# Designing a minibinder against lipoate--protein ligase

The target is a lipoate--protein ligase from the Stenosarchaea group, possibly a single domain of it. Its site consists mostly of strands, with exposed hydrophobic side chains and backbone flanked by charged residues.

Target sequence: MKAESSVKVEDGKLVKAKIEYGNSIRDVEIRGDFFLEPPEALKQIQKKIKGLPTDTSQKEIAELLEDVEADFIGFSRESVAEAVTQAVEGGEE

Starting binder, 93 residues: GEVRYLLFEAPAPEYGYSLNVALRLEDGRLVKVYIKPPEEVQDYVPREAPVNPGMTEEELRRFLAGEIRHNAPYAPDSVAREVLRRVLRAAGL

Structure prediction before any mutation:
């Protein structure tokens, strides 16, 4: 299944998640008008999410992203997790 | 030292988009610029633009103008000038 979501961070930037999933998240693309330092951390974020059970909670996803060492500029680990869980929840329709 | 990030947009309403900019300041000095077009202009991958602390004002202006054009090749001149003005102000120029 494929699904997308958008989350607007309060006083921040737009975060989008585009996912392909079944029982697990098979592929994930995190996009938006935010910034990361260093920018290559985006691949690490996506790698942490790829392979997770599709029903992984928002809180658990955000906790897993604590292992990614980066400055999230205009967004947060929680906003990424929210975008992913919203995409999954919306796609179940 | 102390790290701060400044975020802003330079709107181009006549072209239907905004240029997104982040600035990294270390101990009050501009050390890095991040520039990306709106999310819908996906063909351009922003790059980091480290700021050489030894640049003269004119060297910095020329460097930043190039980075703006690289990251936003179709940005109107007015948008590029606004971004440049804001970056120089943040650098104390």
């Amino acid at each position: 299944m494929k699904a997308e979501s958008s989350v607007k961070v309060e006083d921040g930037k737009l975060v989008k998640a585009k996912i392909e999933y079944g029982n697990s998240i098979r592929d994930v693309e995190i996009r938006g008008d935010f910034f990361l330092e260093p920018p290559e951390a985006l691949k690490q974020i996506q790698k942490k999410i790829k392979g997770l059970p599709t029903d992984t909670s928002q809180k658990e996803i955000a906790e897993l992203l604590e292992d990614v060492e980066a400055d999230f500029i205009g967004f947060s680990r929680e906003s990424v997790a929210e975008a992913v869980t919203q995409a999954v929840e919306g796609g179940e329709e | 030292g102390e790290v701060r990030y400044l975020l802003f947009e330079a709107p181009a309403p006549e072209y239907g988009y905004s240029l997104n900019v982040a600035l990294r300041l270390e101990d009050g000095r501009l050390v890095k610029v991040y520039i990306k077009p709106p999310e819908e202009v996906q063909d351009y991958v922003p790059r980091e633009a480290p700021v050489n602390p030894g640049m003269t004002e004119e060297e910095l202006r020329r460097f930043l103008a190039g980075e703006i054009r690289h990251n936003a090749p179709y940005a109107p001149d007015s948008v590029a000038r606004e971004v440049l003005r804001r970056v120089l102000r943040a650098a104390g120029l």

All structures here are predicted, and every binding outcome is computed from them rather than measured.

Each variant is compared with the parent sequence, the best design so far, and its changes are carried forward only where stated. Residues belong to the binder unless marked as the target's.

## The central strands and nearby loops

Q: Loop residue Glu48 rests on target Pro39, near the like charge of target Glu40. On the strands, Ile35 grazes target Phe35 and Phe8 has no steady contact. Is Phe8Glu/Ile35Ala/Glu48Tyr expected to keep, gain or lose binding?

A: Likely to lose binding. Tyr48 lies against target Phe35 and Pro39 and hydrogen-bonds to the backbone of target Leu36, but Leu7 leaves target Ile73. Losing two large hydrophobic strand residues may unsettle the fold.

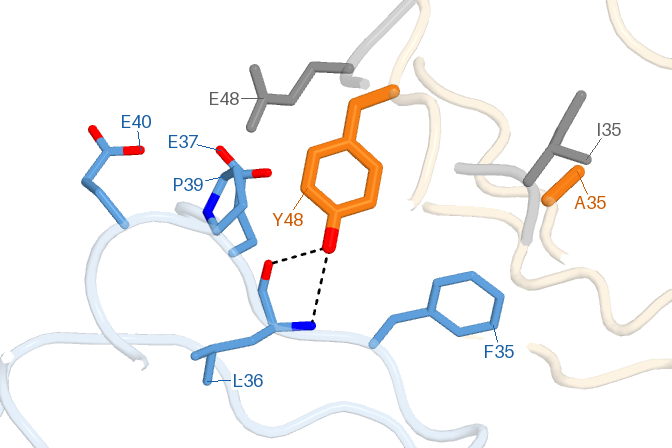
Glu48Tyr and Ile35Ala near target Phe35, Leu36 and Pro39, with old side chains gray, new ones orange and target residues blue. Each close-up shows one of several predicted models, with close polar atoms joined by dashes; only those that persist from model to model count as bonds in the text.

Q: Strand residue Tyr34 packs against target Phe35 and hydrogen-bonds to target Glu37, while Val21 brushes target Phe35. Can I order Val21Tyr/Tyr34Lys without worrying about losing binding?

A: No, predicted binding drops sharply, and no reliable complex emerges. Lost aromatic packing or crowding at position 21 could be responsible.

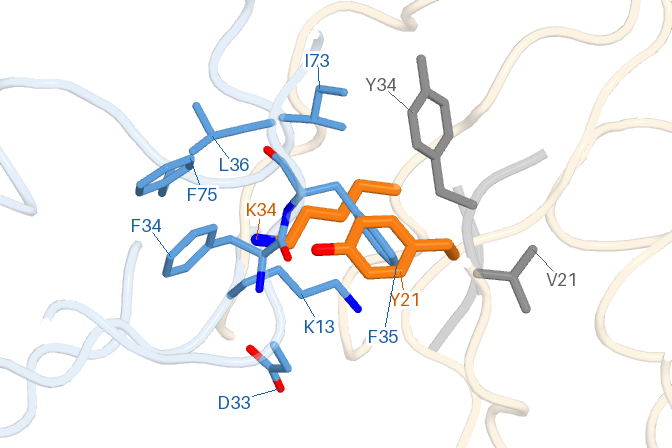
Tyr34Lys and Val21Tyr laid onto the parent pose, near target Phe35 and Ile73.

Q: In the loops, Gln42 grazes target Arg31 and Tyr15 has no steady partner. Does Tyr15Phe/Gln42Pro bind better or worse than the parent sequence?

A: Worse; predicted binding drops. Neither new residue holds a target contact, and proline may restrict the loop unfavorably.

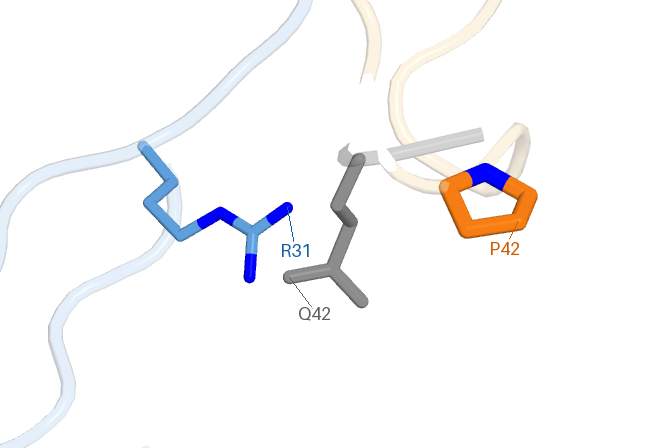
Gln42Pro beside target Arg31.

Q: Strand residues Ala12 and Gly54 and loop residue Asn52 make no lasting target contact. Should I expect Ala12Val/Asn52Gln/Gly54Gln to keep, gain or lose binding?

A: Likely to gain binding, and all three changes enter the parent sequence. None makes steady contact, but Tyr34 now reaches target Ile73, suggesting an indirect benefit.

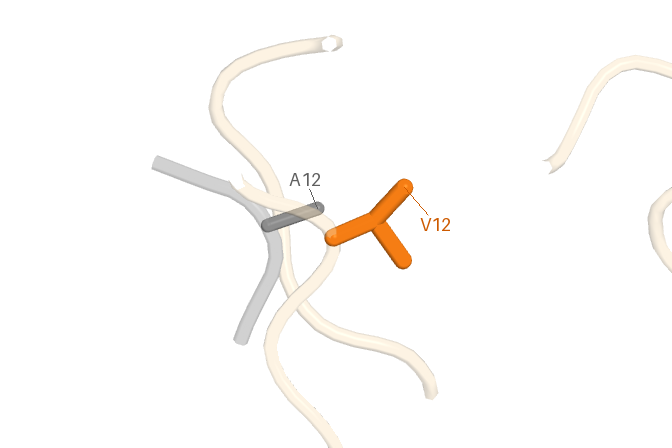
Ala12Val, with no target residue close enough to draw.

Q: Tyr34 touches target Phe35, Glu37 and Ile73, and Gln42 makes a backbone hydrogen bond with target Arg31. Can I order Tyr34Arg/Gln42Ala without risking binding?

A: No, binding likely drops. Arg34 forms a salt bridge with target Glu37 and bonds to the backbone of target Leu36, but leaves target Ile73. Ala42 loses its contact. The new polar links apparently cannot offset these losses.

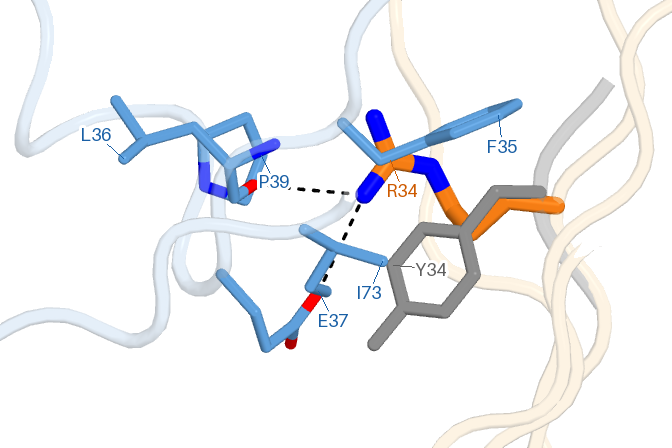
Tyr34Arg among target Phe35, Leu36, Glu37 and Ile73.

Q: On adjacent strands, Asn20 hydrogen-bonds to target Lys13 and Asp33, and Lys36 to the backbone of target Gly32 and Phe34. Does Asn20Ile/Lys36Gln bind better or worse?

A: Far worse in the prediction, which finds no dependable pose. Isoleucine's side chain cannot hydrogen-bond and glutamine lacks lysine's charge, so either may disrupt this polar network.

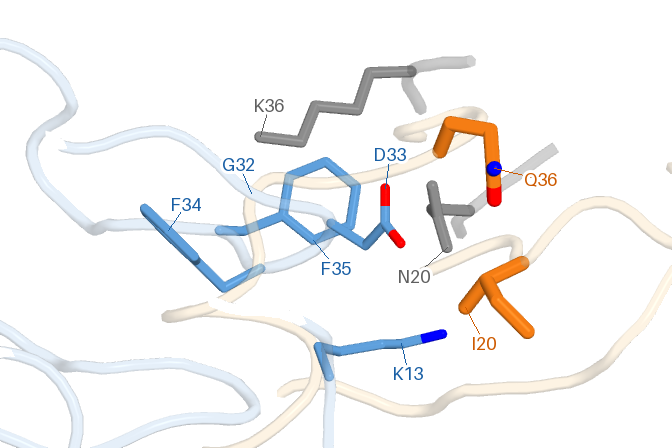
Lys36Gln and Asn20Ile laid onto the parent pose, near target Lys13, Gly32, Asp33 and Phe34.

## The first strand and the loops

Q: Strand residue Glu9 pairs with target Lys13. Loop residue Glu39 lies against target Lys16 and Gly32 and pairs with target Arg31. Is Glu9Trp/Glu39Asp expected to keep, gain or lose binding?

A: Likely to lose a great deal. The pose shifts, Trp9 settles on target Asp33, and Asp39 has no steady contact. Both salt bridges disappear, perhaps because tryptophan is uncharged and aspartate too short.

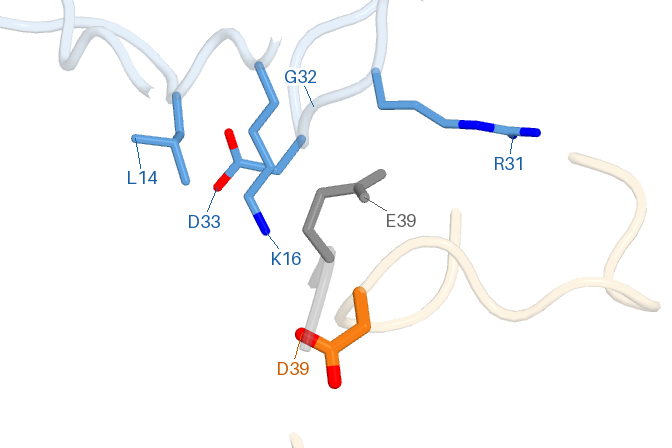
Glu39Asp near target Lys16, Arg31 and Gly32.

Q: On the strands, Tyr5 hydrogen-bonds to target Asp71, Tyr5 and Leu7 cover target Ile73, and Ala22 meets target Phe35. Can I safely order Tyr5Leu/Leu7Ile/Ala22Leu?

A: No, expected binding falls steeply, and the binder cannot be placed with confidence. Leu5 lacks the hydroxyl, and Leu22 may crowd target Phe35, though the effects cannot be separated.

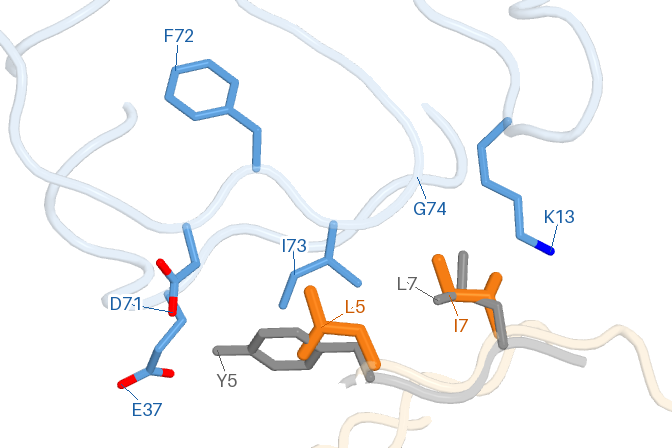
Tyr5Leu and Leu7Ile laid onto the parent pose, near target Lys13, Asp71 and Ile73.

Q: I'm considering Ile68Arg/Arg69Glu, at loop positions with no steady target contact. Does it bind better or worse?

A: Better; predicted binding improves, and both changes join the parent sequence. Neither engages the target, but Gln52 now meets target Phe35 and the backbone of target Leu36, while the Phe8 backbone bonds to target Lys13. The effect is presumably indirect.

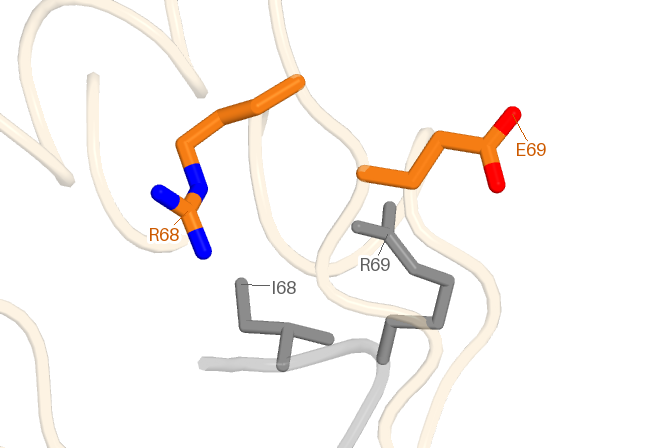
Ile68Arg and Arg69Glu, with the old binder laid onto the new pose and no target residue nearby.

Q: Gln42 hydrogen-bonds to the backbone of target Gly32, while strand residue Met55 has no steady contact. Should Gln42Glu/Met55Phe keep, gain or lose binding?

A: Likely to lose binding. Neither replacement engages the target, and Asn20 loses its bond to target Asp33. Glutamate lacks glutamine's hydrogen-bond donor, which may explain the lost backbone link.

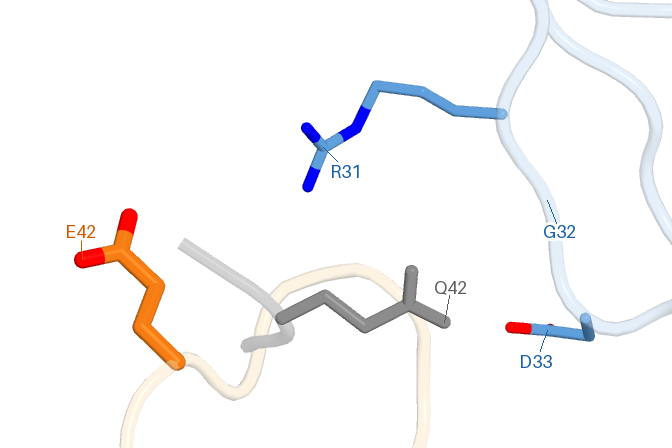
Gln42Glu near target Arg31, Gly32 and Asp33.

## Around target Phe35

Q: Tyr34 spans target Phe35, Glu37 and Ile73, and Gln54 skims target Glu37 and Pro39. Can I order Tyr34Lys/Gln54His without losing binding?

A: No, binding likely drops sharply. Lys34 keeps those partners, adding a salt bridge to target Glu37 and a bond to the backbone of target Leu36. His54 grazes target Pro39. These contacts do not explain so large a loss.

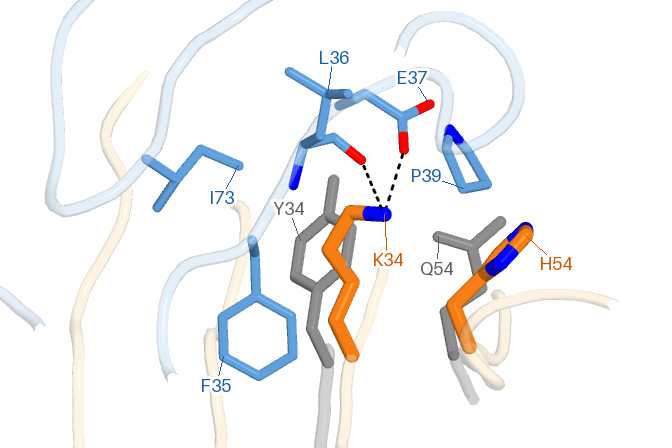
Tyr34Lys and Gln54His near target Phe35, Glu37, Pro39 and Ile73.

Q: Lys36 bonds to the backbone of target Gly32 and Phe34, and Gln52 to that of target Leu36. Both touch target Phe35. Does Lys36Gly/Gln52Arg bind better or worse?

A: Far worse by prediction, with no trustworthy pose. Glycine removes a side chain that probably anchors the target backbone, and Arg52 may add to the damage.

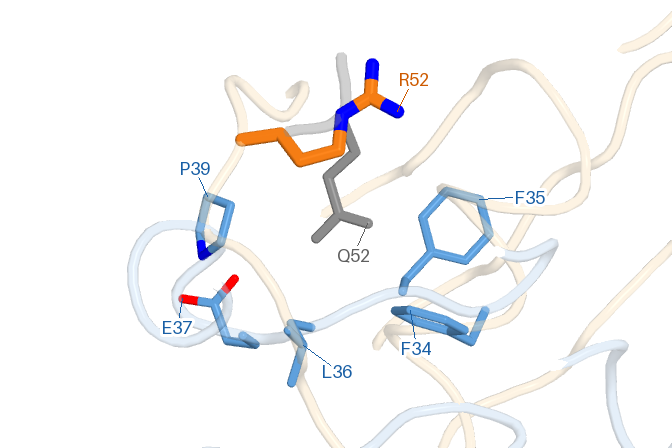
Gln52Arg laid onto the parent pose, near target Phe35, Leu36 and Pro39.

Q: Asn20 bonds to target Lys13 and Asp33, loop residue Asp43 pairs with target Arg31, and Gln54 skims target Glu37 and Pro39. Is Asn20Met/Asp43Ala/Gln54Asp expected to keep, gain or lose binding?

A: Likely to lose heavily. Met20 fits against target Lys13, Asp33 and Phe35 without hydrogen bonds, while Ala43 and Asp54 hold no contact. Packing alone seems a poor substitute for the polar links.

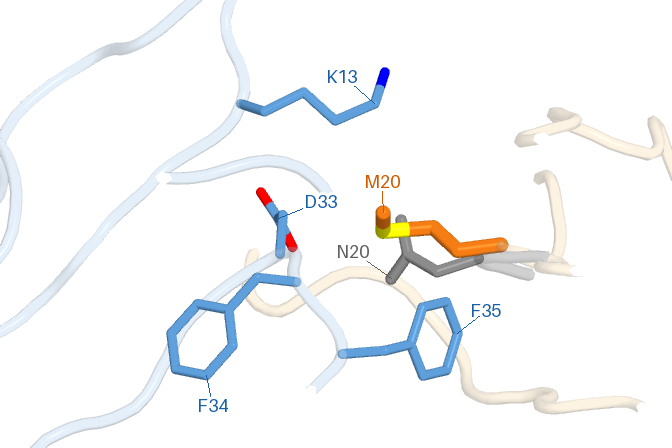
Asn20Met among target Lys13, Asp33 and Phe35.

## The charged flanks and adjoining strands

Q: Glu39 forms salt bridges with target Lys16 and Arg31, and Tyr34 covers target Phe35, Glu37 and Ile73. Can I order Tyr34Arg/Glu39Met without worry?

A: No, predicted binding falls greatly. Met39 keeps the packing but neither salt bridge, and Arg34 again pairs with target Glu37 while leaving target Ile73. Both losses plausibly contribute.

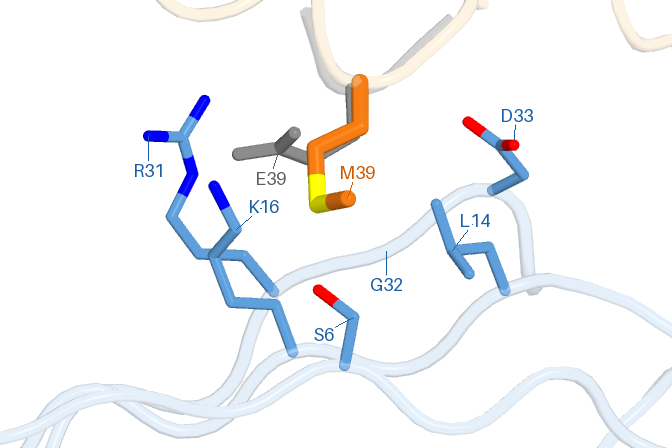
Glu39Met near target Leu14, Lys16 and Arg31.

Q: Tyr5 touches target Asp71 and Ile73, while loop residue Val51 has no steady partner. Does Tyr5Trp/Val51Ala bind better or worse?

A: Much worse, as modelled. Trp5 still bonds to target Asp71 and also reaches target Glu37. However, Asn20 lets go of target Asp33, whose charge now lies near Glu39. The larger ring may disturb the fit across the sheet.

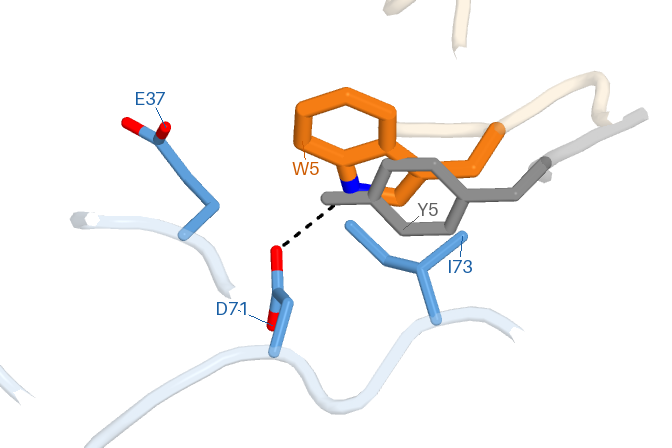
Tyr5Trp beside target Glu37, Asp71 and Ile73.

Q: Glu9 grazes target Lys13, loop residue Pro37 grazes target Asp33, and Glu39 pairs with target Lys16 and Arg31. Should Glu9Asp/Pro37His/Glu39Trp keep, gain or lose binding?

A: Likely to lose a great deal. Asp9 gains a salt bridge to target Lys13, but the pose shifts and His37 and Trp39 are disengaged. Losing the glutamate at 39 is again a plausible cause.

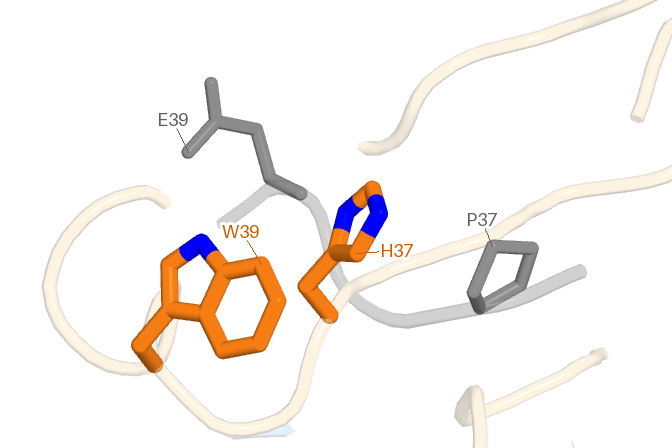
Glu39Trp and Pro37His, with the old binder laid onto the new pose and no target residue nearby.

Q: Glu9 brushes target Lys13, and Asp43 pairs with target Arg31. Can I order Glu9Lys/Asp43Ser without sacrificing binding?

A: No, binding likely drops. Lys9 has no steady contact and Ser43 only skims target Arg31. The missing salt bridge may matter, as may placing a positive charge near target Lys13.

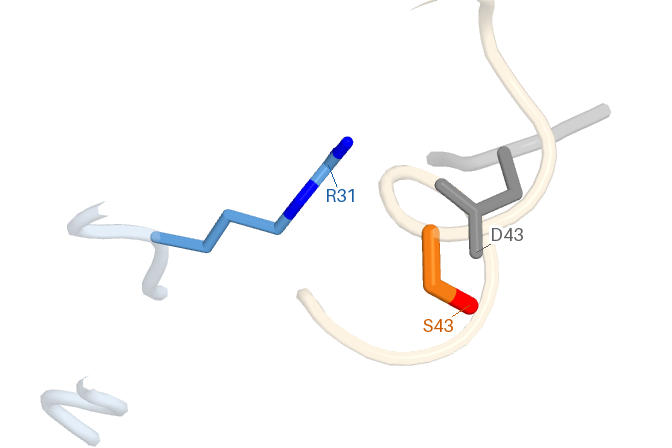
Asp43Ser beside target Arg31.

Q: Loop residue Tyr44 and strand residue Pro53 have no lasting target contact. Does Tyr44Gln/Pro53Arg bind better or worse?

A: Better; predicted binding improves, and both changes enter the parent sequence. Neither makes steady contact, but Leu7 gains target Phe35, Glu39 gains target Leu14, and Gln54 settles on target Pro39. Removing proline may relax the strand, though the previous variant gains the same contacts, so they cannot alone explain the result.

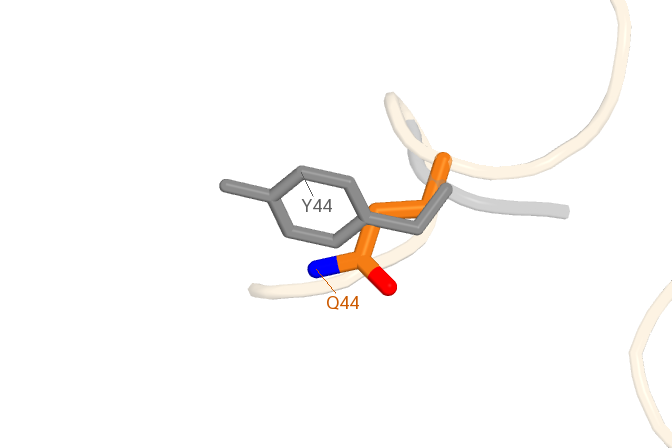
Tyr44Gln, with no target residue close enough to draw.

Q: Ala22 rests on target Phe35, and Gln54 on target Pro39. Is Ala22Gly/Gln54Arg expected to keep, gain or lose binding?

A: Likely to lose heavily. Arg54 keeps target Pro39 and adds a salt bridge to target Glu37, but Gly22 scarcely reaches target Phe35. Removing the methyl group may leave a gap or loosen the strand.

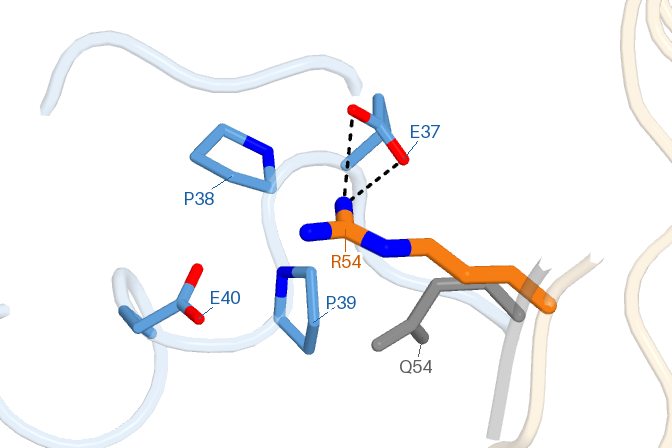
Gln54Arg near target Glu37 and Pro39.

## The whole interface

The best design carries Ala12Val, Tyr44Gln, Asn52Gln, Pro53Arg, Gly54Gln, Ile68Arg and Arg69Glu. It is predicted to bind far better than the start, with a confidently modelled interface.

Final sequence: GEVRYLLFEAPVPEYGYSLNVALRLEDGRLVKVYIKPPEEVQDQVPREAPVQRQMTEEELRRFLAGEREHNAPYAPDSVAREVLRRVLRAAGL

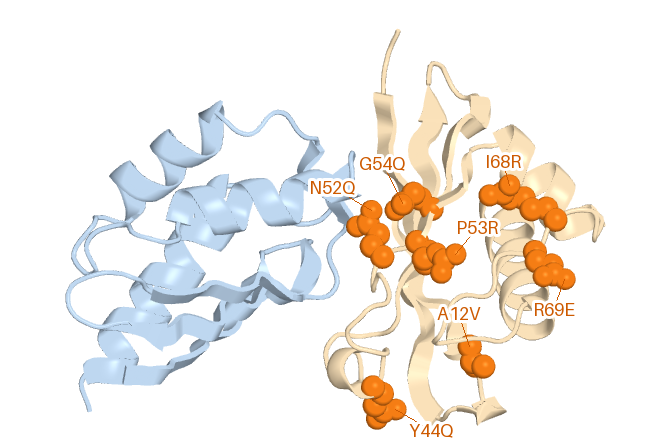
The final complex, with the target pale blue, the binder pale orange and side chains that differ from the start as orange spheres.

Every retained change is at a position that initially had no steady target contact. Because changes always come in groups, the preferences of individual positions remain inferences.

The predictions favor a close hydrophobic fit over target Phe35 and Ile73, using leucine at 7, alanine at 22, and tyrosines at 5 and 34 that also hydrogen-bond to target Asp71 and Glu37. They favor polar side chains alongside: Asn20 for target Asp33, and Lys36, Gln42 and Gln52 for the exposed target backbone, with Gln54 resting on target Pro39. On the flanks, Glu39 pairs with target Lys16 and Arg31, and Asp43 with target Arg31. Arg24 and Lys32, which are never varied, pair with target Asp71 and Glu37.

The predictions disfavor variants that put a positive charge at 34, shorten or neutralize Glu39, resize positions 5 or 22, or replace the polar side chains at 20, 36, 42 and 43, even when a new salt bridge appears in exchange.